Mutating a minibinder against a lasso peptide chaperone

The target was a PqqD family chaperone of lasso peptide biosynthesis from Exiguobacterium, or possibly one domain of it. The site covered several of its β-strands, the adjoining loops and one face of a helix.

Target sequence: MMETLKANRKFLRKEDILASEMDGELVMMSVTQGKYFSIGQSGVAIWGLLDQERTITELVHLLQERYEVDEETCRTEVTRFIELLVQKELVEVK

Starting minibinder, 82 residues: SKELLEEFYERRDELLEEAKERIEEMPEEVDDEMIEVYYQESGFLGIARGFLVVALKKLGVEDKERALEVAEKQMKKYLEMQ

A model of the two together, with the target as the first chain:
Amino acid sequence: MMETLKANRKFLRKEDILASEMDGELVMMSVTQGKYFSIGQSGVAIWGLLDQERTITELVHLLQERYEVDEETCRTEVTRFIELLVQKELVEVK
Amino acid sequence: SKELLEEFYERRDELLEEAKERIEEMPEEVDDEMIEVYYQESGFLGIARGFLVVALKKLGVEDKERALEVAEKQMKKYLEMQ
């Protein structure tokens, strides 16, 4: 497991990412990378919360305030998606 | 700029066909969580084509009007970043 996923690390979406919502999904472009991405409906809420620096635990608790989901399931999905965002260089790791 | 958007509108059918051709060349592998597309051209119309590729792939290649709406919206945002 990457060190960047430790509980005290914070994540922030990068400013150079263009994003627009399409049928509950996001269509995005990284100007710096010259790449285009589409994020599925499950990731849209996470992406929205990353307009501020947040830890995985903070993301989980914020999502639980809005959605009926148990902490373990939510944490697993958030961690997996954050790993994808880090891998694709769409977020900064603080 | 207004001129760049007018060029996008003038060439929208050409851009759509080019995007469809690009999709036909792409691998069948699809990740429901994230689709990644590398664009081959720089410049305003190349970026517009890239957005059309991603939009058409998610919506379906026949959903041209919604794909154009997505691309237009993104191109306006791109111009604001310049």

All structures and binding outcomes described here were computed, and none was measured.

Trial 1. Lys58→Arg changed helix 2 of the starting binder, which had no reliable placement on the target and so no contacts to assign. The mutant was predicted to bind more tightly and became the current lead. Arg58 lay against target Met22, Glu25, Ser38 and Ile39, forming a salt bridge with Glu25 and hydrogen bonds with Ser38, including its backbone. The guanidinium group probably helped by engaging several partners at once.

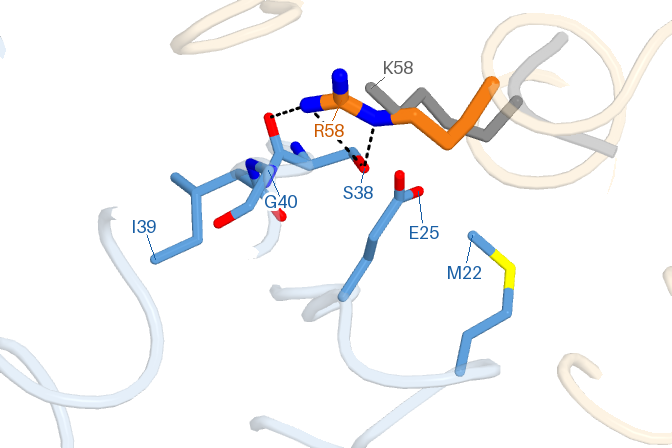
Lys58→Arg, with the old side chain in gray, the new in orange, and target Met22, Glu25, Ser38 and Ile39 in blue. Only one of the repeated predictions is pictured each time, with dashes for its possible hydrogen bonds; the text counts only contacts that most of the models share.

Trial 2. Gln74→Arg replaced a helix 3 residue that touched target Ala19 and Ser20 and hydrogen-bonded to the backbone of Ser20 and Val27. The modelled interaction got weaker. The binder lost its defined placement, perhaps because a long, charged side chain was hard to accommodate against these largely nonpolar strands.

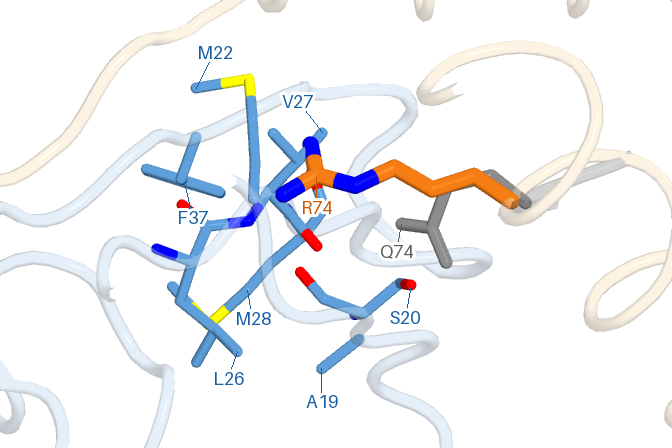
Gln74→Arg, overlaid on the earlier pose, with target Ala19, Ser20 and Val27.

Trial 3. Glu36→Leu altered the binder's strand, where the glutamate formed salt bridges with target Lys35 and Lys88 and rested against Phe37. This variant came out behind in the prediction. It could not be docked with confidence, which suggested that nonpolar contact was no substitute for pairing with the two lysines.

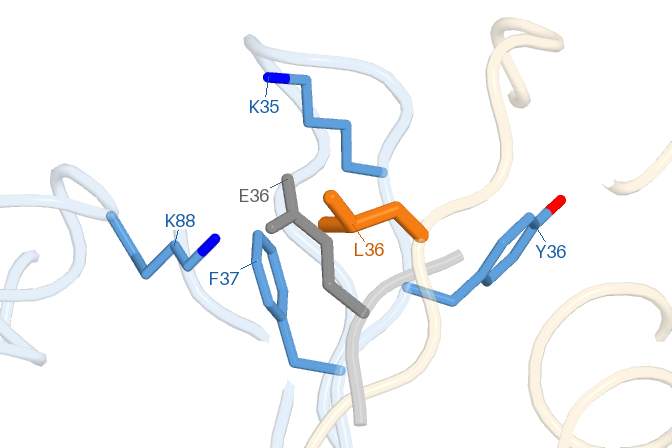
Glu36→Leu beside target Lys35, Phe37 and Lys88.

Trial 4. In Val37→Thr + Phe51→Glu, the valine had made a main-chain hydrogen bond with target Tyr36, while the phenylalanine, in helix 2, had contacted Leu18, Val27, Met29 and Tyr36. The pair was predicted to bind more weakly. No clear binding mode remained. A carboxylate on that hydrophobic patch was the likelier cause, although neither mutation was tried alone.

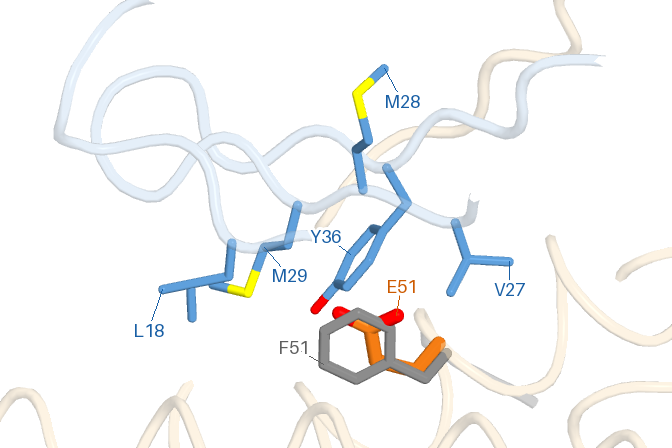
Phe51→Glu among target Leu18, Val27, Met29 and Tyr36.

Trial 5. Arg58→Lys + Gln74→Phe changed both the arginine that engaged target Glu25 and Ser38 and the glutamine bonded to the backbone of Ser20 and Val27. The prediction was about level, and the current lead stayed. Lys58 kept the salt bridge without the Ser38 hydrogen bonds, and Phe74 lay against target Leu18 and Ser20. Binder Ile47 gained a backbone hydrogen bond to target Tyr36, while binder Val70 lost contact with Val27. Lysine was thus workable in this setting, possibly because the phenylalanine made up for it.

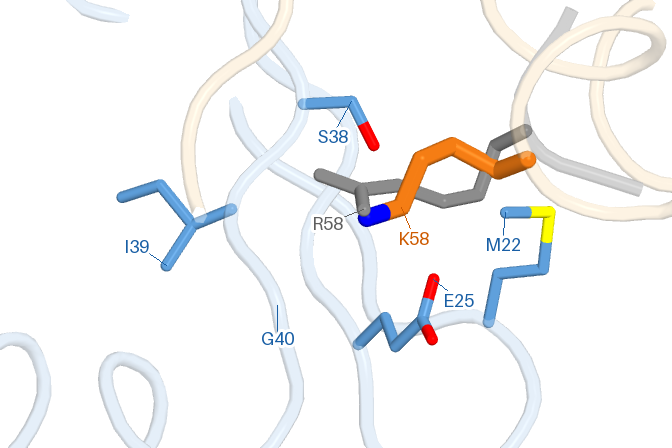
Arg58→Lys with target Met22, Glu25 and Ser38.

Trial 6. Glu33→Leu + Gly50→Tyr involved a loop and helix 2. Glu33 had a main-chain hydrogen bond to target Gly40 and leaned on Phe81 and Leu84, near the like-charged Glu77; Gly50 only grazed target Tyr36. The double mutant fell behind in the prediction. It had no dependable bound arrangement, so any benefit from easing the charge repulsion was apparently outweighed, perhaps by the tyrosine's bulk.

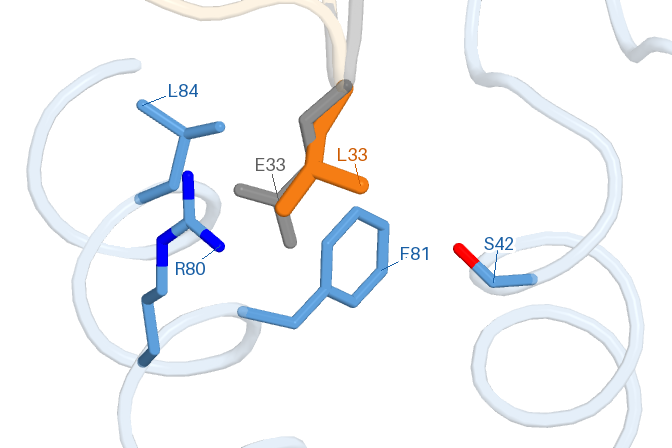
Glu33→Leu near target Arg80, Phe81 and Leu84.

Trial 7. Gly50→His changed only that glycine at the edge of target Tyr36. Predicted binding weakened. The binder again lacked a settled position, and since both histidine and tyrosine are large, the simplest reading was that position 50 had little room for a ring.

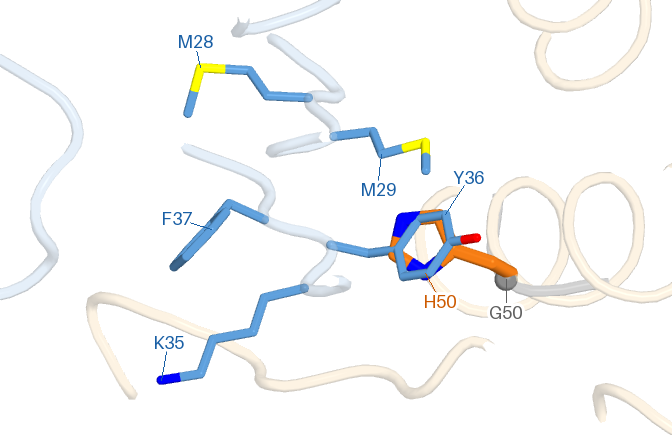
Gly50→His, superimposed on the earlier pose, with target Met29, Lys35 and Tyr36.

Trial 8. Lys77→Met replaced a helix 3 lysine that hydrogen-bonded to the backbone of target Ala19. The modelled interaction hardly changed, and the mutation was not kept. Met77 rested against Ala19 instead, apparently an even trade of a polar contact for a nonpolar one.

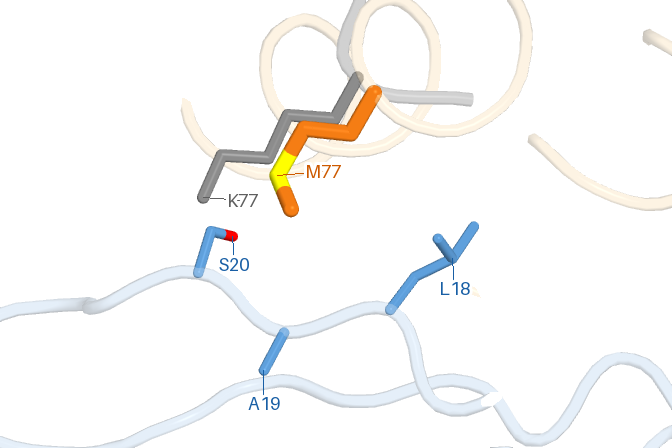
Lys77→Met alongside target Leu18, Ala19 and Ser20.

Trial 9. Arg58→Glu reversed the charge of the residue that paired with target Glu25 and bonded to Ser38. The variant was predicted to bind more weakly. No convincing complex emerged; glutamate would be expected to repel Glu25 and could not donate the hydrogen bonds that arginine had.

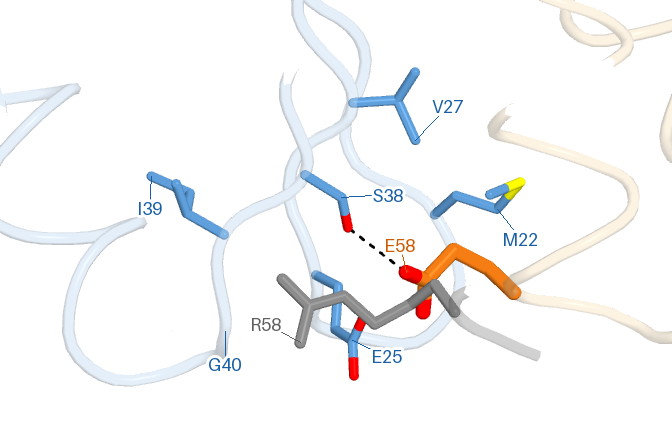
Arg58→Glu with target Met22, Glu25, Ser38 and Ile39.

Trial 10. Lys73→Thr shortened a helix 3 side chain that only brushed target Ser20 and Glu21. The prediction was much the same, so the current lead stood. Thr73 made only glancing contact with Ser20, as suited a peripheral position with little to lose.

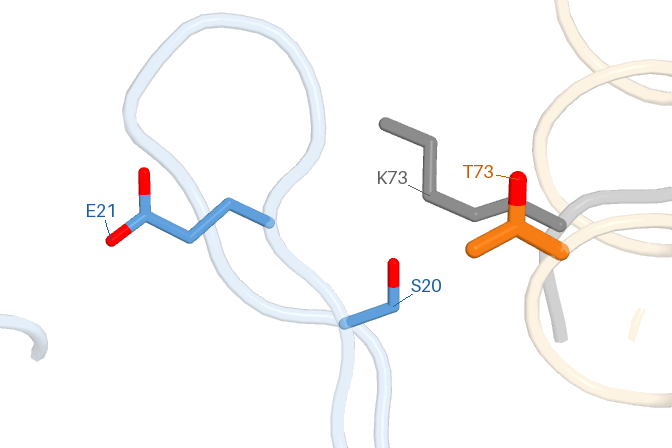
Lys73→Thr next to target Ser20 and Glu21.

Trial 11. Tyr39→Leu changed a binder loop residue lying against target Tyr36. Predicted binding held steady, and the tyrosine was retained. Leucine made contact with the same partner, suggesting that neither the aromatic ring nor its hydroxyl was essential.

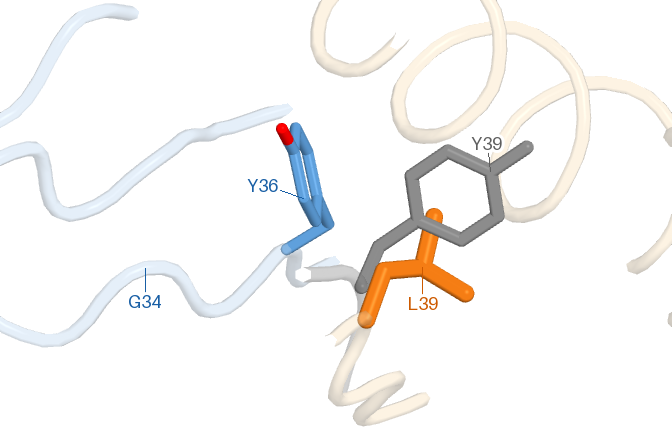
Tyr39→Leu with target Gly34 and Tyr36.

Trial 12. Val37→Lys + Arg58→Tyr altered the strand residue paired with target Tyr36 and the arginine bridging to target Glu25. The modelled interaction became weaker. The binder's placement was uncertain. Tyrosine could not have preserved the salt bridge, a plausible cause, but the new lysine may also have contributed.

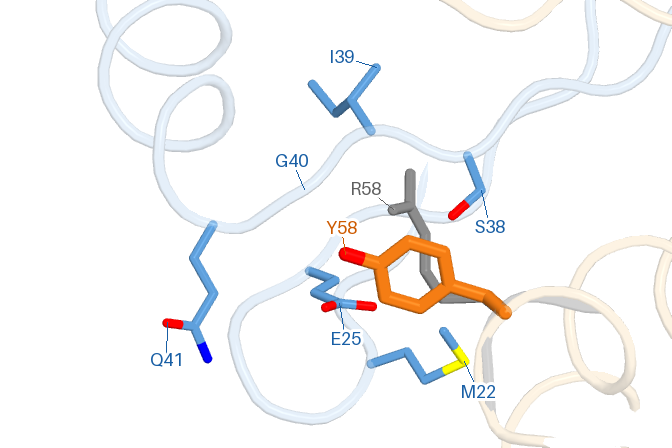
Arg58→Tyr, overlaid on the earlier pose, with target Met22, Glu25 and Ser38.

Trial 13. Phe51→Leu + Val70→Ala trimmed two hydrophobic residues: Phe51 touched target Leu18, Val27, Met29 and Tyr36, and Val70, in helix 3, touched Met22 and Val27. The pair came out far ahead in the prediction and became the current lead. Leu51 kept Met29 and Tyr36, and Ala70 kept Met22. Binder Tyr38, Gln74 and Tyr78 gained packing against target Gly34, Leu18 and Met29, respectively, while binder Val54 and Gln74 lost theirs against Ser38 and Ser20. Smaller side chains may have let the helices seat better, though the credit could not be divided between the mutations.

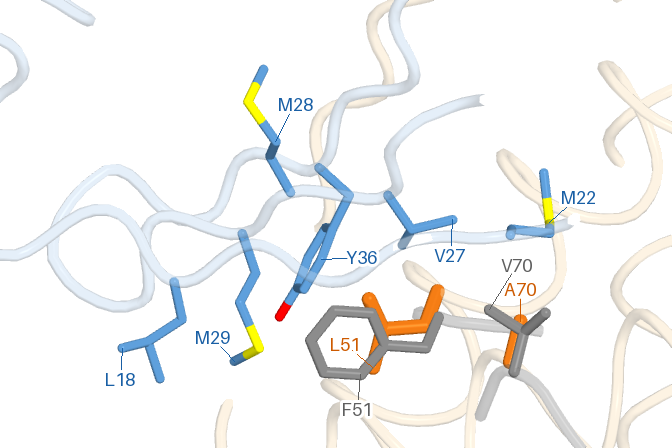
Phe51→Leu + Val70→Ala with target Met22, Val27, Met29 and Tyr36.

Trial 14. Ile35→Pro changed a strand residue that both touched target Ser38 and shared a main-chain hydrogen bond with it. The mutant was predicted to bind far more weakly. It had no well-defined docking. Proline lacks an amide hydrogen and restricts the backbone, so it probably broke the pairing between binder and target strands.

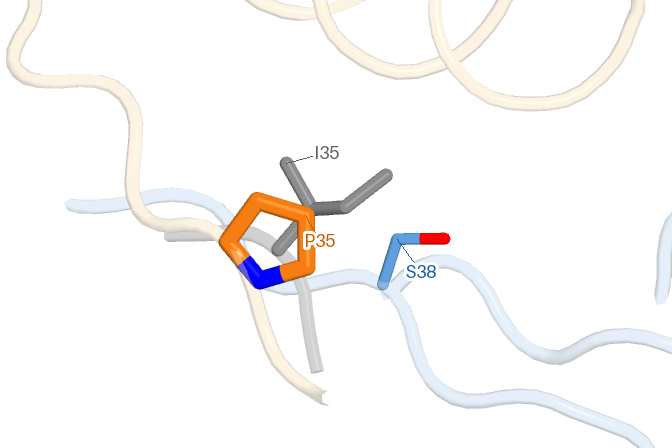
Ile35→Pro opposite target Ser38.

Trial 15. Gln74→Ile replaced a glutamine that by now hydrogen-bonded to the backbone of target Leu18, Ser20 and Val27 and to the Ser20 side chain, and touched Leu18, Ala19 and Met29. The modelled interaction got stronger, making this the current lead. Ile74 nestled against Leu18, Ala19, Ser20, Val27 and Met29. Binder Val54 regained target Ser38, while binder Tyr38 and Leu51 lost Gly34 and Met29, respectively. Covering this nonpolar patch seemed worth more than the hydrogen bonds, consistent with arginine faring poorly here and phenylalanine being tolerated in a double mutant.

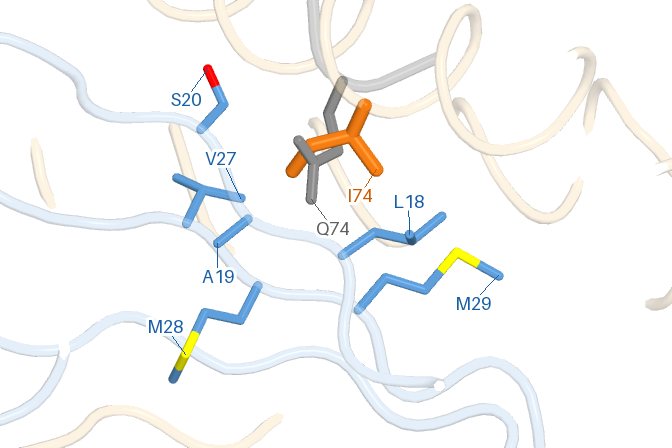
Gln74→Ile among target Leu18, Ala19, Ser20, Val27 and Met29.

Trial 16. Arg66→Lys exchanged a helix 3 residue that lay against target Asp23 and formed a salt bridge with it. There was no appreciable change in predicted binding, and the arginine stayed. Lysine reproduced both contacts, so either positive side chain appeared adequate.

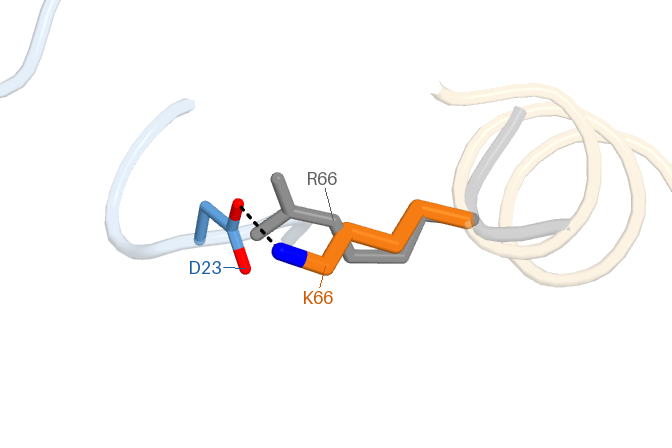
Arg66→Lys beside target Asp23.

Trial 17. Glu21→Lys + Lys73→Glu reversed two binder charges: Glu21, in helix 1, had no persistent target contact, and Lys73 now rested on target Ser20. The variant came out about even in the prediction and was not adopted. Lys21 likewise found no lasting partner, while Glu73 kept the Ser20 contact and added a hydrogen bond. That bond brought no evident gain, perhaps because water would compete at the rim of the interface.

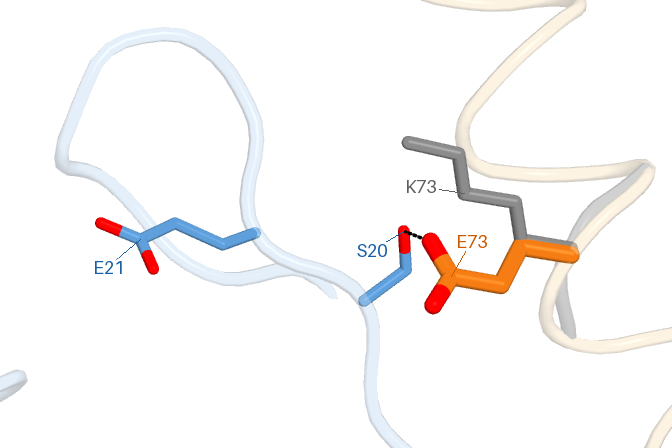
Lys73→Glu near target Ser20 and Glu21.

The best design was the one from trial 15, carrying Phe51→Leu + Lys58→Arg + Val70→Ala + Gln74→Ile. It was predicted to bind far more tightly than the start, with a confidently modelled interface.

Final sequence: SKELLEEFYERRDELLEEAKERIEEMPEEVDDEMIEVYYQESGFLGIARGLLVVALKRLGVEDKERALEAAEKIMKKYLEMQ

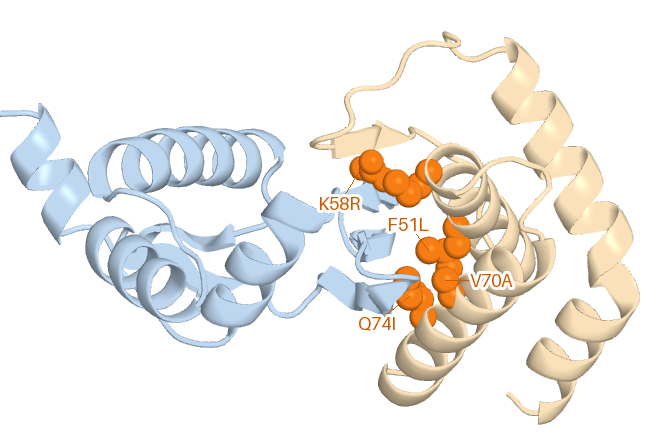
The final complex, with the target in pale blue, the binder in pale orange and the side chains that differ from the start as orange spheres.

The predictions favored a binder that paired its backbone with the target's, with binder Asp32 and Glu33 bonded to target Gly40, Ile35 to Ser38, and Val37 to Tyr36. Around that pairing they favored complementary charges: glutamate at binder position 36 for target Lys35 and Lys88, a positive residue at 58 for Glu25, preferably arginine, which also bonded to Ser38, and either arginine or lysine at 66 for Asp23. Over the target's Leu18, Met22, Val27, Met29 and Tyr36, they preferred nonpolar side chains of modest size, namely isoleucine at 74 and the combination of leucine at 51 with alanine at 70.

Binder positions 39, 73 and 77 tolerated the substitutions tried. The predictions argued against proline in the pairing strand, loss of the acid at 36, an acid at 58, arginine at 74 and a bulky ring at 50, and, less certainly, against a charge at 51.